The starting design is a 91-residue minibinder directed at a ricin B lectin domain-containing protein from Rhizoctonia solani.

Target sequence: MASLAPGQYFIRAVSQKDPGSDLFATHQGPGNQVEVAPRGAGPQVWEVTPASDQGGHNIRPIELNNLDSAYLRNMMNGTVILGDRQFLRVNAQDGYYNIWGPYRGGTYGAPDWIGVIDGKLVQRTQHDPPPSLDSYLWEFIPA

Starting design: QLKLKFYINVFAQIDKEEDGFLVDAVDEDGNKLSKEEWKLVGRLMNKIVKDPDLKAELEKQINKHKTPDSDVVPVEITEDEDGNIDIKALQ

The predicted pose of the binder on its target:
């Protein structure tokens, strides 16, 4: 599967436990934790751009794409919010994509996996796909 | 003369929001790191963050080499037999 092209996307959570679920990454404004919600329940279109010529991605909502403080990012406390620019890696996996936050420190020696617990975007540091997330694969659907 | 060298391409960004560094890495061939390789990256970054002079040098190298369009900087970090760490931005 090819690397994710720059563009505008809906970002659907792929749930192994509920394959019929139709929930999309939905922001709550700058500084707030991102959630998943049904299509149309809130702002759900994300701009994906290259983070550098060395790889990686920046992700932010299209309606806030003029703000330097409205990027998808993970935080040390385990939440995923809109905040200061942080490179991410969007990797092809299992017919979908994962999203990795950069390494920030810790004992487990792996990048942070961005996934969902109880409808909220969170990060977990593990080498293998984390079984504690409700979902950790994402479908990027051209908007 | 011989250096203990990370064989890993490190990409570093300054994180102003949480006062630190954001790091990614791949091996020499561009492949994902093993769990053991990530432990080595973690150990090295911990040494850098805890040493004010090394922390300042990494910040200096990132700031010197970033551009308005890219604040992720490829960095070579090496540790010699005596434990001396050298930080050099690539490009």
């Amino acid at each position: 599967m090819a690397s994710l092209a720059p563009g505008q996307y809906f970002i659907r959570a792929v749930s192994q436990k509920d394959p019929g679920s139709d929930l999309f990454a939905t922001h709550q404004g700058p500084g707030n934790q991102v959630e998943v919600a049904p299509r149309g329940a809130g702002p759900q279109v994300w701009e994906v751009t290259p983070a550098s010529d060395q790889g990686g991605h920046n992700i932010r909502p299209i309606e806030l794409n003029n703000l330097d403080s409205a990027y998808l990012r993970n935080m040390m406390n385990g939440t995923v919010i809109l905040g200061d620019r942080q490179f991410l890696r969007v990797n092809a996996q299992d017919g979908y994509y994962n999203i990795w936050g950069p390494y920030r420190g810790g004992t487990y020696g792996a990048p942070d996996w961005i996934g969902v617990i109880d409808g909220k975007l969170v990060q977990r540091t593990q080498h293998d796909p984390p079984p504690s997330l409700d979902s950790y694969l994402w479908e990027f659907i051209p908007a | 003369q011989l250096k203990l060298k990370f064989y890993i391409n490190v990409f570093a960004q300054i994180d102003k929001e949480e006062d630190g560094f954001l790091v990614d890495a791949v091996d020499e061939d561009g492949n994902k790191l093993s769990k053991e390789e990530w432990k080595l990256v973690g150990r090295l970054m911990n040494k850098i963050v805890k040493d004010p002079d090394l922390k300042a040098e990494l910040e200096k190298q990132i700031n010197k080499h970033k551009t308005p369009d890219s604040d992720v900087v490829p960095v070579e970090i090496t540790e010699d037999e005596d434990g001396n760490i050298d930080i050099k931005a690539l490009q």

The binder's second strand pairs with the target's backbone at Tyr103, while Trp38, on its second helix, rests against the same loop. Its acidic residues meet target arginines: Asp15 and Glu18 reach Arg73 and Arg104, Glu17 reaches Arg73, Asp24 reaches Arg89, and Asp71 reaches Arg85. Its Gln13, Asp24 and Val72 gather around the target's Phe87.

All structures and outcomes here are computed by prediction, not measured in an assay. Every substitution is in the binder, and each design is built from and compared with the reference, the best design so far.

## Design 1

With Lys16Glu, Val23Met and Leu33Ala, the binder is predicted to bind much more loosely. Met23 keeps the backbone hydrogen bond to the target's Tyr103 but loses valine's packing against it, and positions 16 and 33 give up marginal contacts. Elsewhere, Asp15 loses its salt bridge to the target's Arg104, and Trp38 leaves the target's Ala110 and Pro111. The disturbance thus spreads beyond the substituted sites.

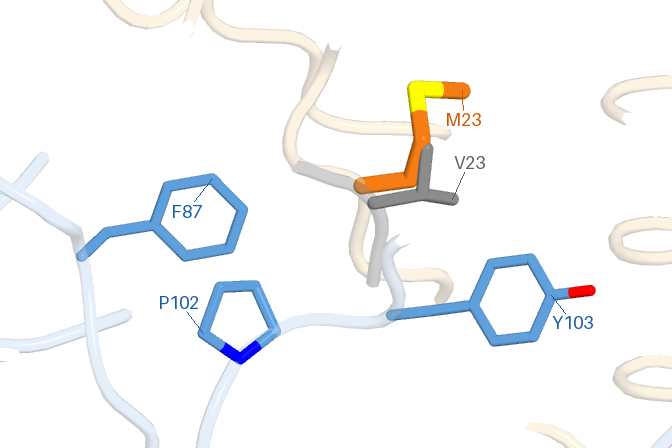
Val23Met beside the target's Phe87, Pro102 and Tyr103, with the old side chain gray, the new one orange and target residues blue. In every panel, a dashed line is a polar contact in that particular model; some don't hold up in repeat predictions, and the text doesn't count them.

## Design 2

A binder carrying Glu17Leu, Lys35Leu and Val72Ile falls far short of the reference in predicted binding. It cannot be placed reliably on the target, so only the old contacts offer clues. Leucine cannot reproduce Glu17's salt bridge to the target's Arg73 or its hydrogen bond to the Asp84 backbone. The other substitutions alter residues touching the target's His127 and Phe87 and may also contribute.

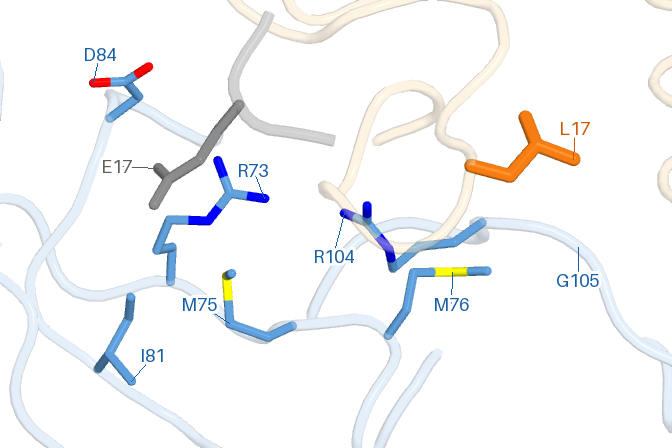
Glu17Leu, overlaid on the earlier pose, near the target's Arg73, Met75 and Asp84.

## Design 3

For Glu18Arg, Leu22Ile, Asp71Val and Val72Ala, the computed result is a large loss. No dependable binding arrangement emerges. Arginine at 18 would put a positive charge where glutamate bridged the target's Arg73 and Arg104, and Val71 cannot pair with the target's Arg85. Both are plausible causes, though the packing residues at 22 and 72 change too.

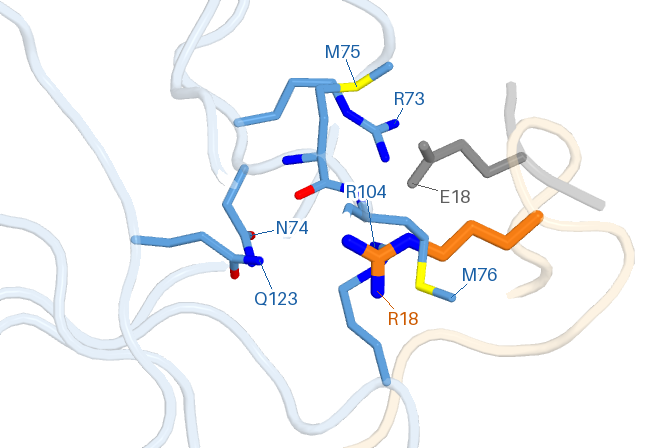
Glu18Arg, overlaid on the earlier pose, near the target's Arg73, Met76 and Arg104.

## Design 4

Once Asp24Lys is introduced, modelled binding is much weaker. Aspartate lay against the target's Phe87 and formed a salt bridge with Arg89; with lysine, the binder's position becomes uncertain. This substitution alone is responsible, probably because it places a long, positive side chain beside an arginine.

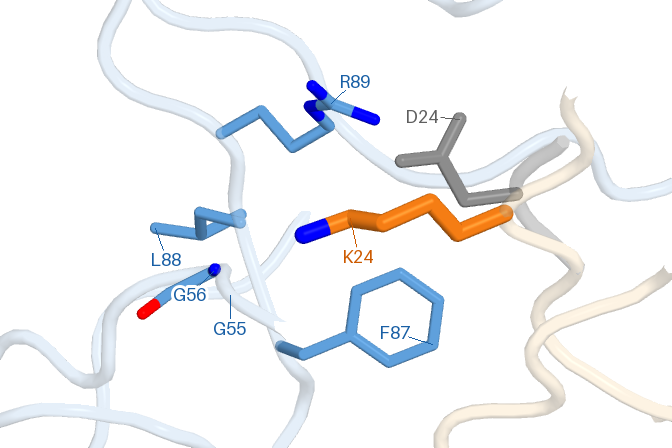
Asp24Lys, overlaid on the earlier pose, near the target's Phe87 and Arg89.

## Design 5

The combination of Leu22Glu, Val23Leu and Asp24Glu is predicted to perform far below the reference. The complex is poorly defined after this rewriting of the pairing strand. Glu22 puts a charge where leucine nestled against the target's Gln86, Pro102 and Arg104. Leu23 lacks valine's strand-favoring β-branch, and Glu24 keeps its charge but reaches farther. Any of these could spoil the fit.

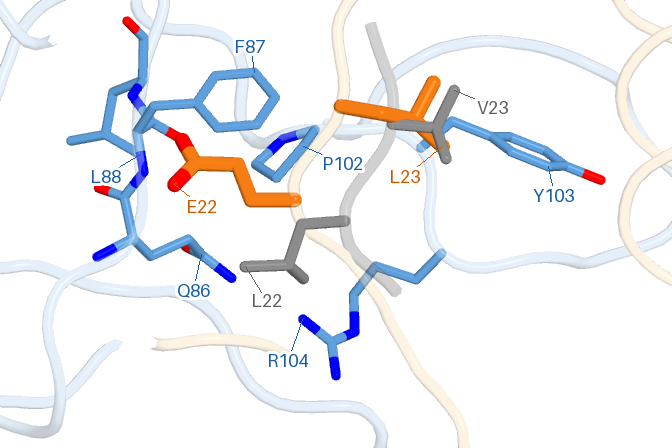
Leu22Glu and Val23Leu, overlaid on the earlier pose, near the target's Pro102, Tyr103 and Arg104.

## Design 6

Ala12Ile yields a gain in predicted binding. Neither alanine nor isoleucine holds a steady contact with the target, although the binder's Trp38 now also touches the target's His127. The contacts do not explain the gain directly; a β-branched residue may steady the first strand. Ile12 is carried forward in the new reference.

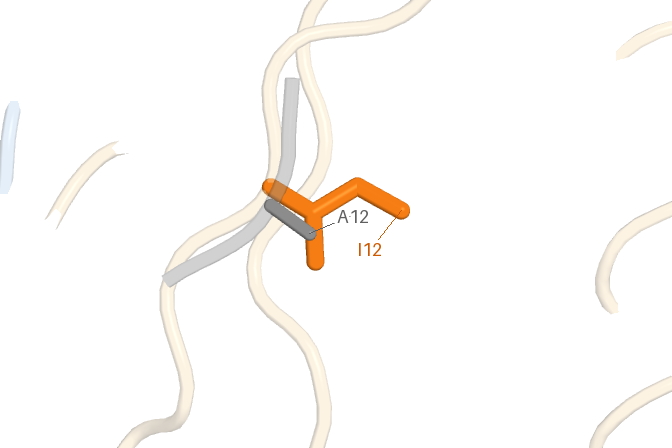
Ala12Ile, with no target residue close enough to be drawn.

## Design 7

With Glu18Leu, Val23Pro and Asp24Ser, the binder is expected to hold the target much more loosely. It finds no convincing placement. Leu18 cannot form salt bridges with the target's Arg73 and Arg104, and Pro23 lacks the backbone amide hydrogen used in strand pairing, at the position that meets the target's Tyr103. Ser24 also removes a charge, but its own effect cannot be read here.

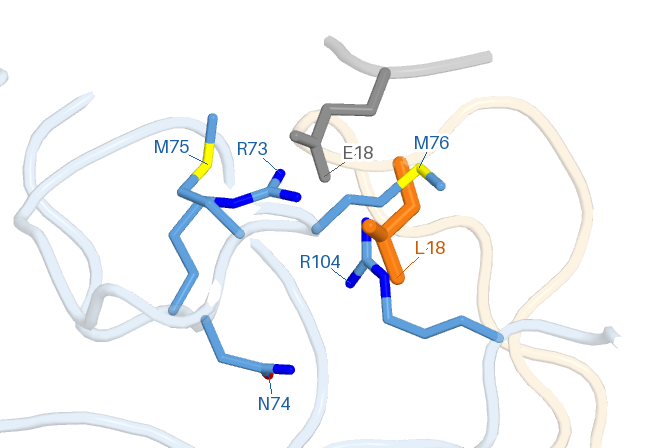
Glu18Leu, overlaid on the earlier pose, near the target's Arg73, Met75 and Arg104.

## Design 8

A design bearing Leu22Tyr, Lys32Arg, Lys39Arg and Pro74Asn trails the reference widely in computed binding. Its docking is unreliable. Tyrosine may be too bulky for leucine's place between the target's Gln86, Pro102 and Arg104. The remaining substitutions affect a contact with the target's Trp100 and glancing ones with Gly109 and Gln54, so the cause is not isolated.

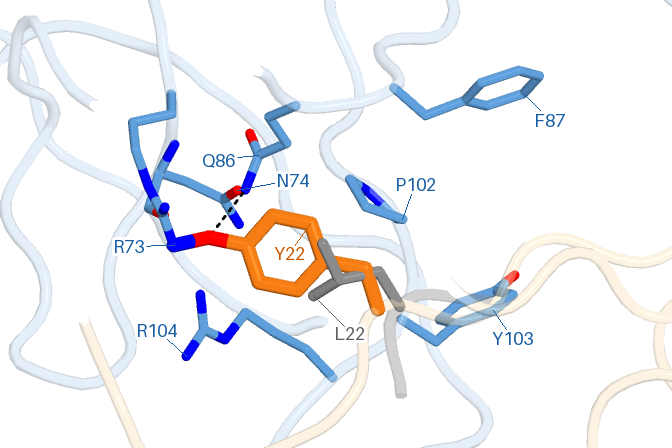
Leu22Tyr among the target's Gln86, Phe87, Pro102 and Arg104.

## Design 9

For Asp15Val, Asp24Leu, Met45Arg and Pro68Ala, the prediction is a large loss. The interface is no longer well defined. Nonpolar residues at 15 and 24 offer nothing to the charges of the target's Arg73, Arg104 and Arg89, while Arg45 replaces a hydrophobic neighbor of the target's Tyr103. Pro68 had no lasting target contact.

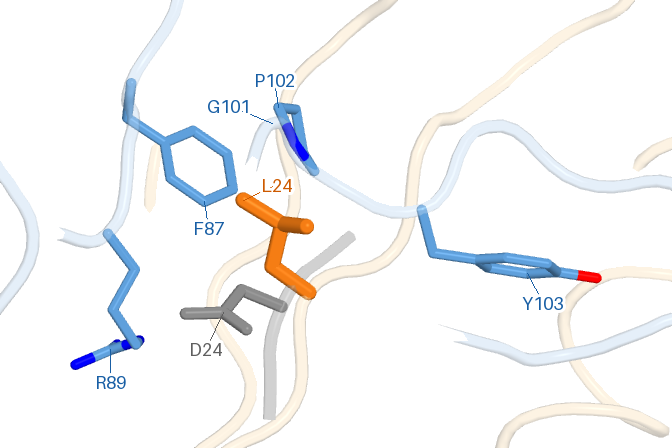
Asp24Leu, overlaid on the earlier pose, near the target's Phe87 and Arg89.

## Design 10

When Glu17Lys is introduced, the binder is predicted to bind more loosely. Lysine still touches the target's Met75 but loses the contacts with Arg73 and Asp84, including the salt bridge and the backbone hydrogen bond. Although glutamate sat close to the like charge of Asp84, reversing the charge creates no new pairing there. The site appears to prefer a group that can hydrogen-bond with Arg73.

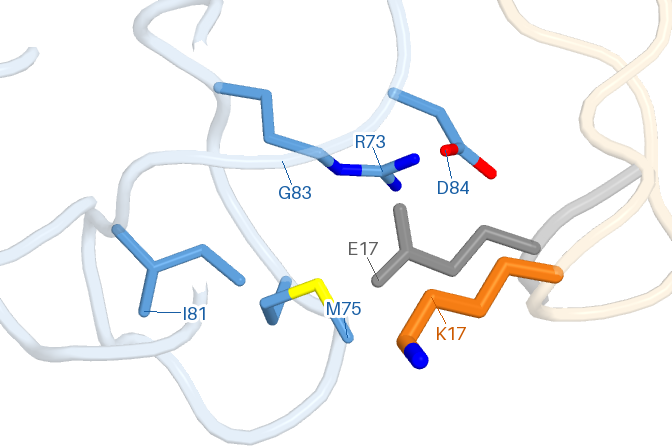
Glu17Lys near the target's Arg73, Met75 and Asp84.

## Design 11

The binder with Phe21Asp, Leu22Met, Val26Leu and Lys35Arg does far worse than the reference in modelled binding. No trustworthy complex results. Phe21 only grazed the target's Tyr103 and Arg104, but aspartate favors strands poorly and may unsettle the binder itself. The other substitutions reshape side chains touching the target's Pro102, Arg89 and His127, leaving the cause open.

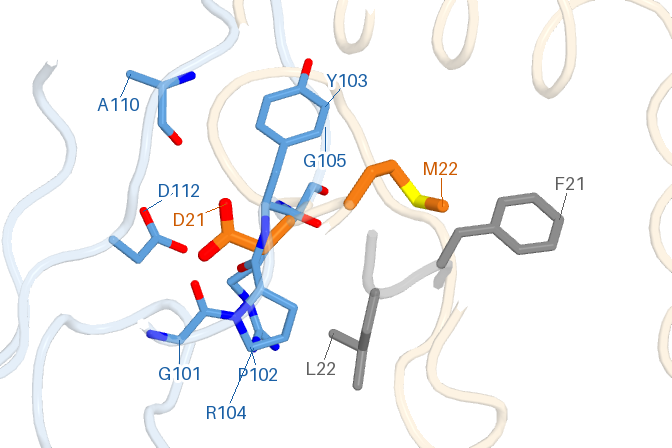
Leu22Met and Phe21Asp, overlaid on the earlier pose, near the target's Pro102, Tyr103 and Arg104.

## Design 12

Phe11Glu, Val23Leu, Trp38Met and Lys39Arg together bring a steep fall in predicted binding. The binder has no settled position. Trp38 spanned the target's Tyr103, Gly109, Ala110, Pro111 and His127, a surface that slender methionine is unlikely to cover. The aromatic ring against the target's Gln54 also disappears, and position 23 again loses its β-branch.

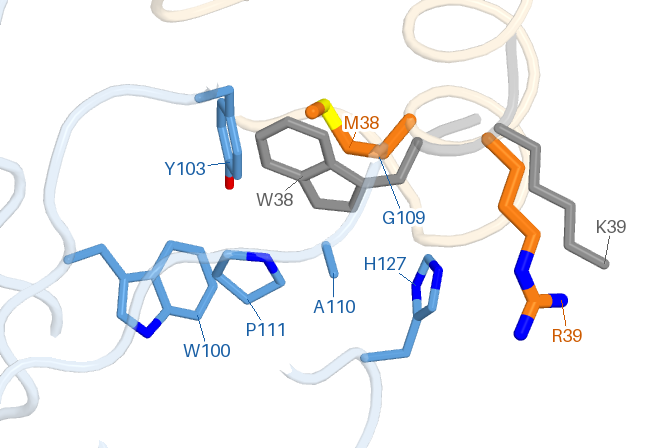
Trp38Met and Lys39Arg near the target's Tyr103, Pro111 and His127.

## Design 13

With Asp24Glu, Val26Ile, Lys32Ile and Val72Ala, binding is computed to be much weaker. Where the binder sits is again unclear. Larger residues at 24 and 26 may crowd the target's Arg89, Ala72 offers less surface to its Phe87, and Ile32 changes the contact with its Trp100. Individually modest substitutions may add up.

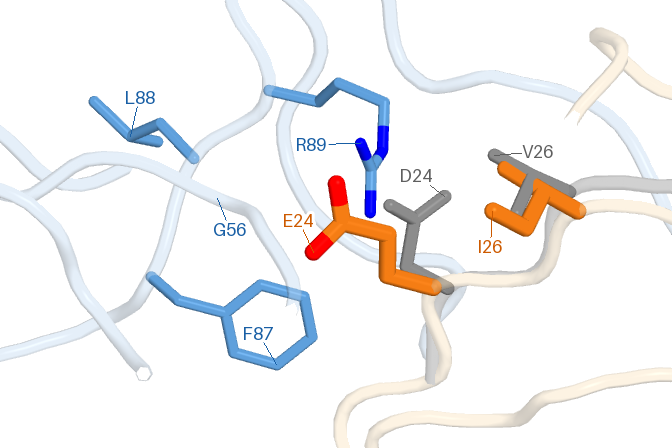
Asp24Glu and Val26Ile, overlaid on the earlier pose, near the target's Phe87 and Arg89.

## Design 14

A binder carrying Glu17Gln, Lys32Pro and Thr78Val outperforms the reference in predicted binding. Gln17 trades the salt bridge to the target's Arg73 for a hydrogen bond, while keeping glutamate's packing and its bond to the Asp84 backbone. The neutral amide plausibly relieves repulsion from Asp84. Pro32 maintains contact with the target's Trp100 and may stiffen its loop, whereas position 78 stays off the interface. The credit cannot be divided, and all three pass into the new reference.

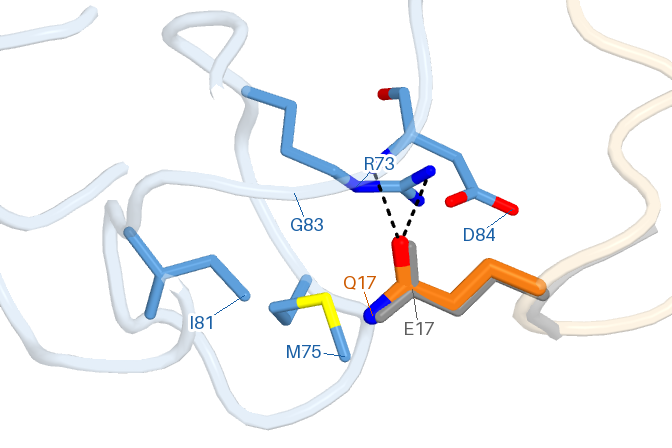
Glu17Gln near the target's Arg73, Met75 and Asp84.

## Design 15

For Gln1Leu, Val10Ile, Asp24Ser and Ser70Lys, the computed result is a gain. Ser70 only brushed the target's Ala51 and Ser52, whereas Lys70 forms a salt bridge with Asp53. Ser24 stays against the target's Phe87 and hydrogen-bonds to Arg89, so a negative charge is not essential here, and the loss in design 7 more likely arose at 18 or 23. Positions 1 and 10 make no steady target contact. The four are carried forward together, their separate contributions unknown.

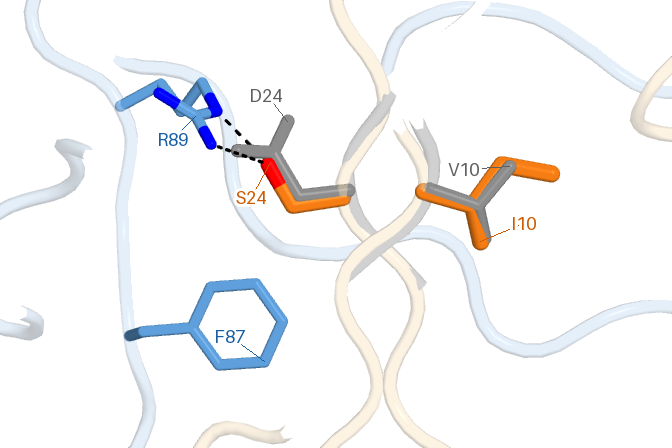
Asp24Ser and Val10Ile, shown with the target's Phe87 and Arg89.

## Design 16

With Ile12Phe, Lys16Arg, Phe21Trp and Lys35Tyr, the binder is predicted to bind far more loosely. It cannot be positioned with confidence. Lys35 lay against the target's His127, while the other three had only fleeting target contacts. The added bulk may crowd the interface or the fold, but the contacts do not settle the matter.

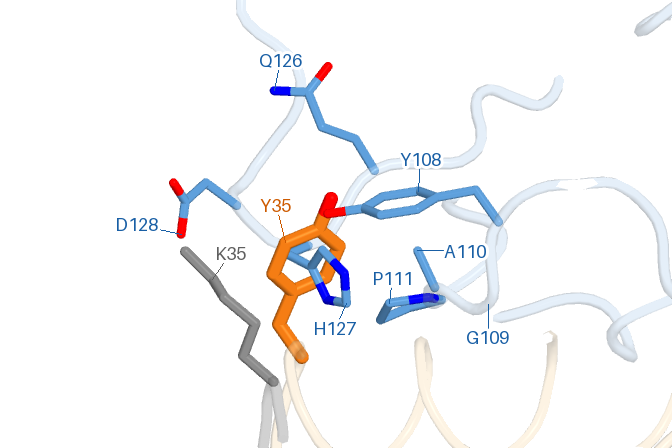
Lys35Tyr, overlaid on the earlier pose, near the target's Pro111 and His127.

## The final design

Design 15 is the best overall, with a confidently modelled interface and predicted binding far better than at the start. It combines Gln1Leu, Val10Ile, Ala12Ile, Glu17Gln, Asp24Ser, Lys32Pro, Ser70Lys and Thr78Val.

Final sequence: LLKLKFYINIFIQIDKQEDGFLVSAVDEDGNPLSKEEWKLVGRLMNKIVKDPDLKAELEKQINKHKTPDKDVVPVEIVEDEDGNIDIKALQ

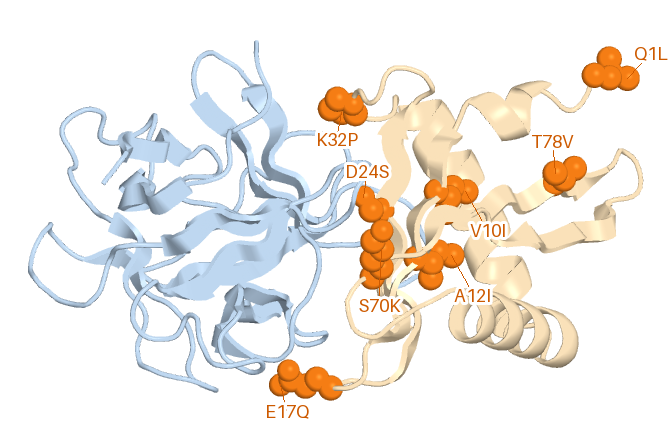
The final complex, with the target pale blue, the binder pale orange and side chains that differ from the start as orange spheres.

## What the target wants

The predictions favor a binder with acidic residues at 15 and 18 facing the target's Arg73 and Arg104, and at 71 facing its Arg85. They favor a neutral amide at 17, between the target's Arg73 and Asp84, a small polar residue at 24 beside its Arg89, and lysine at 70 for its Asp53.

Around the target's Pro102 and Tyr103, the favored design keeps Leu22 and Val23 on the pairing strand, with a broad aromatic Trp38 and a hydrophobic Met45 on the helix. Its Gln13 and Val72 meet the target's Phe87, its Pro32 meets Trp100, and its Asn46 hydrogen-bonds to the backbone of Gly106 and Thr107. Isoleucine is preferred to alanine at 12.

The clearest things to avoid are lysines at 17 and 24, each predicted to weaken binding on its own. Nonpolar replacements for the arginine-facing residues, changes at 22 or 23 and loss of Trp38 also accompany large predicted losses, although that evidence comes only from combined substitutions.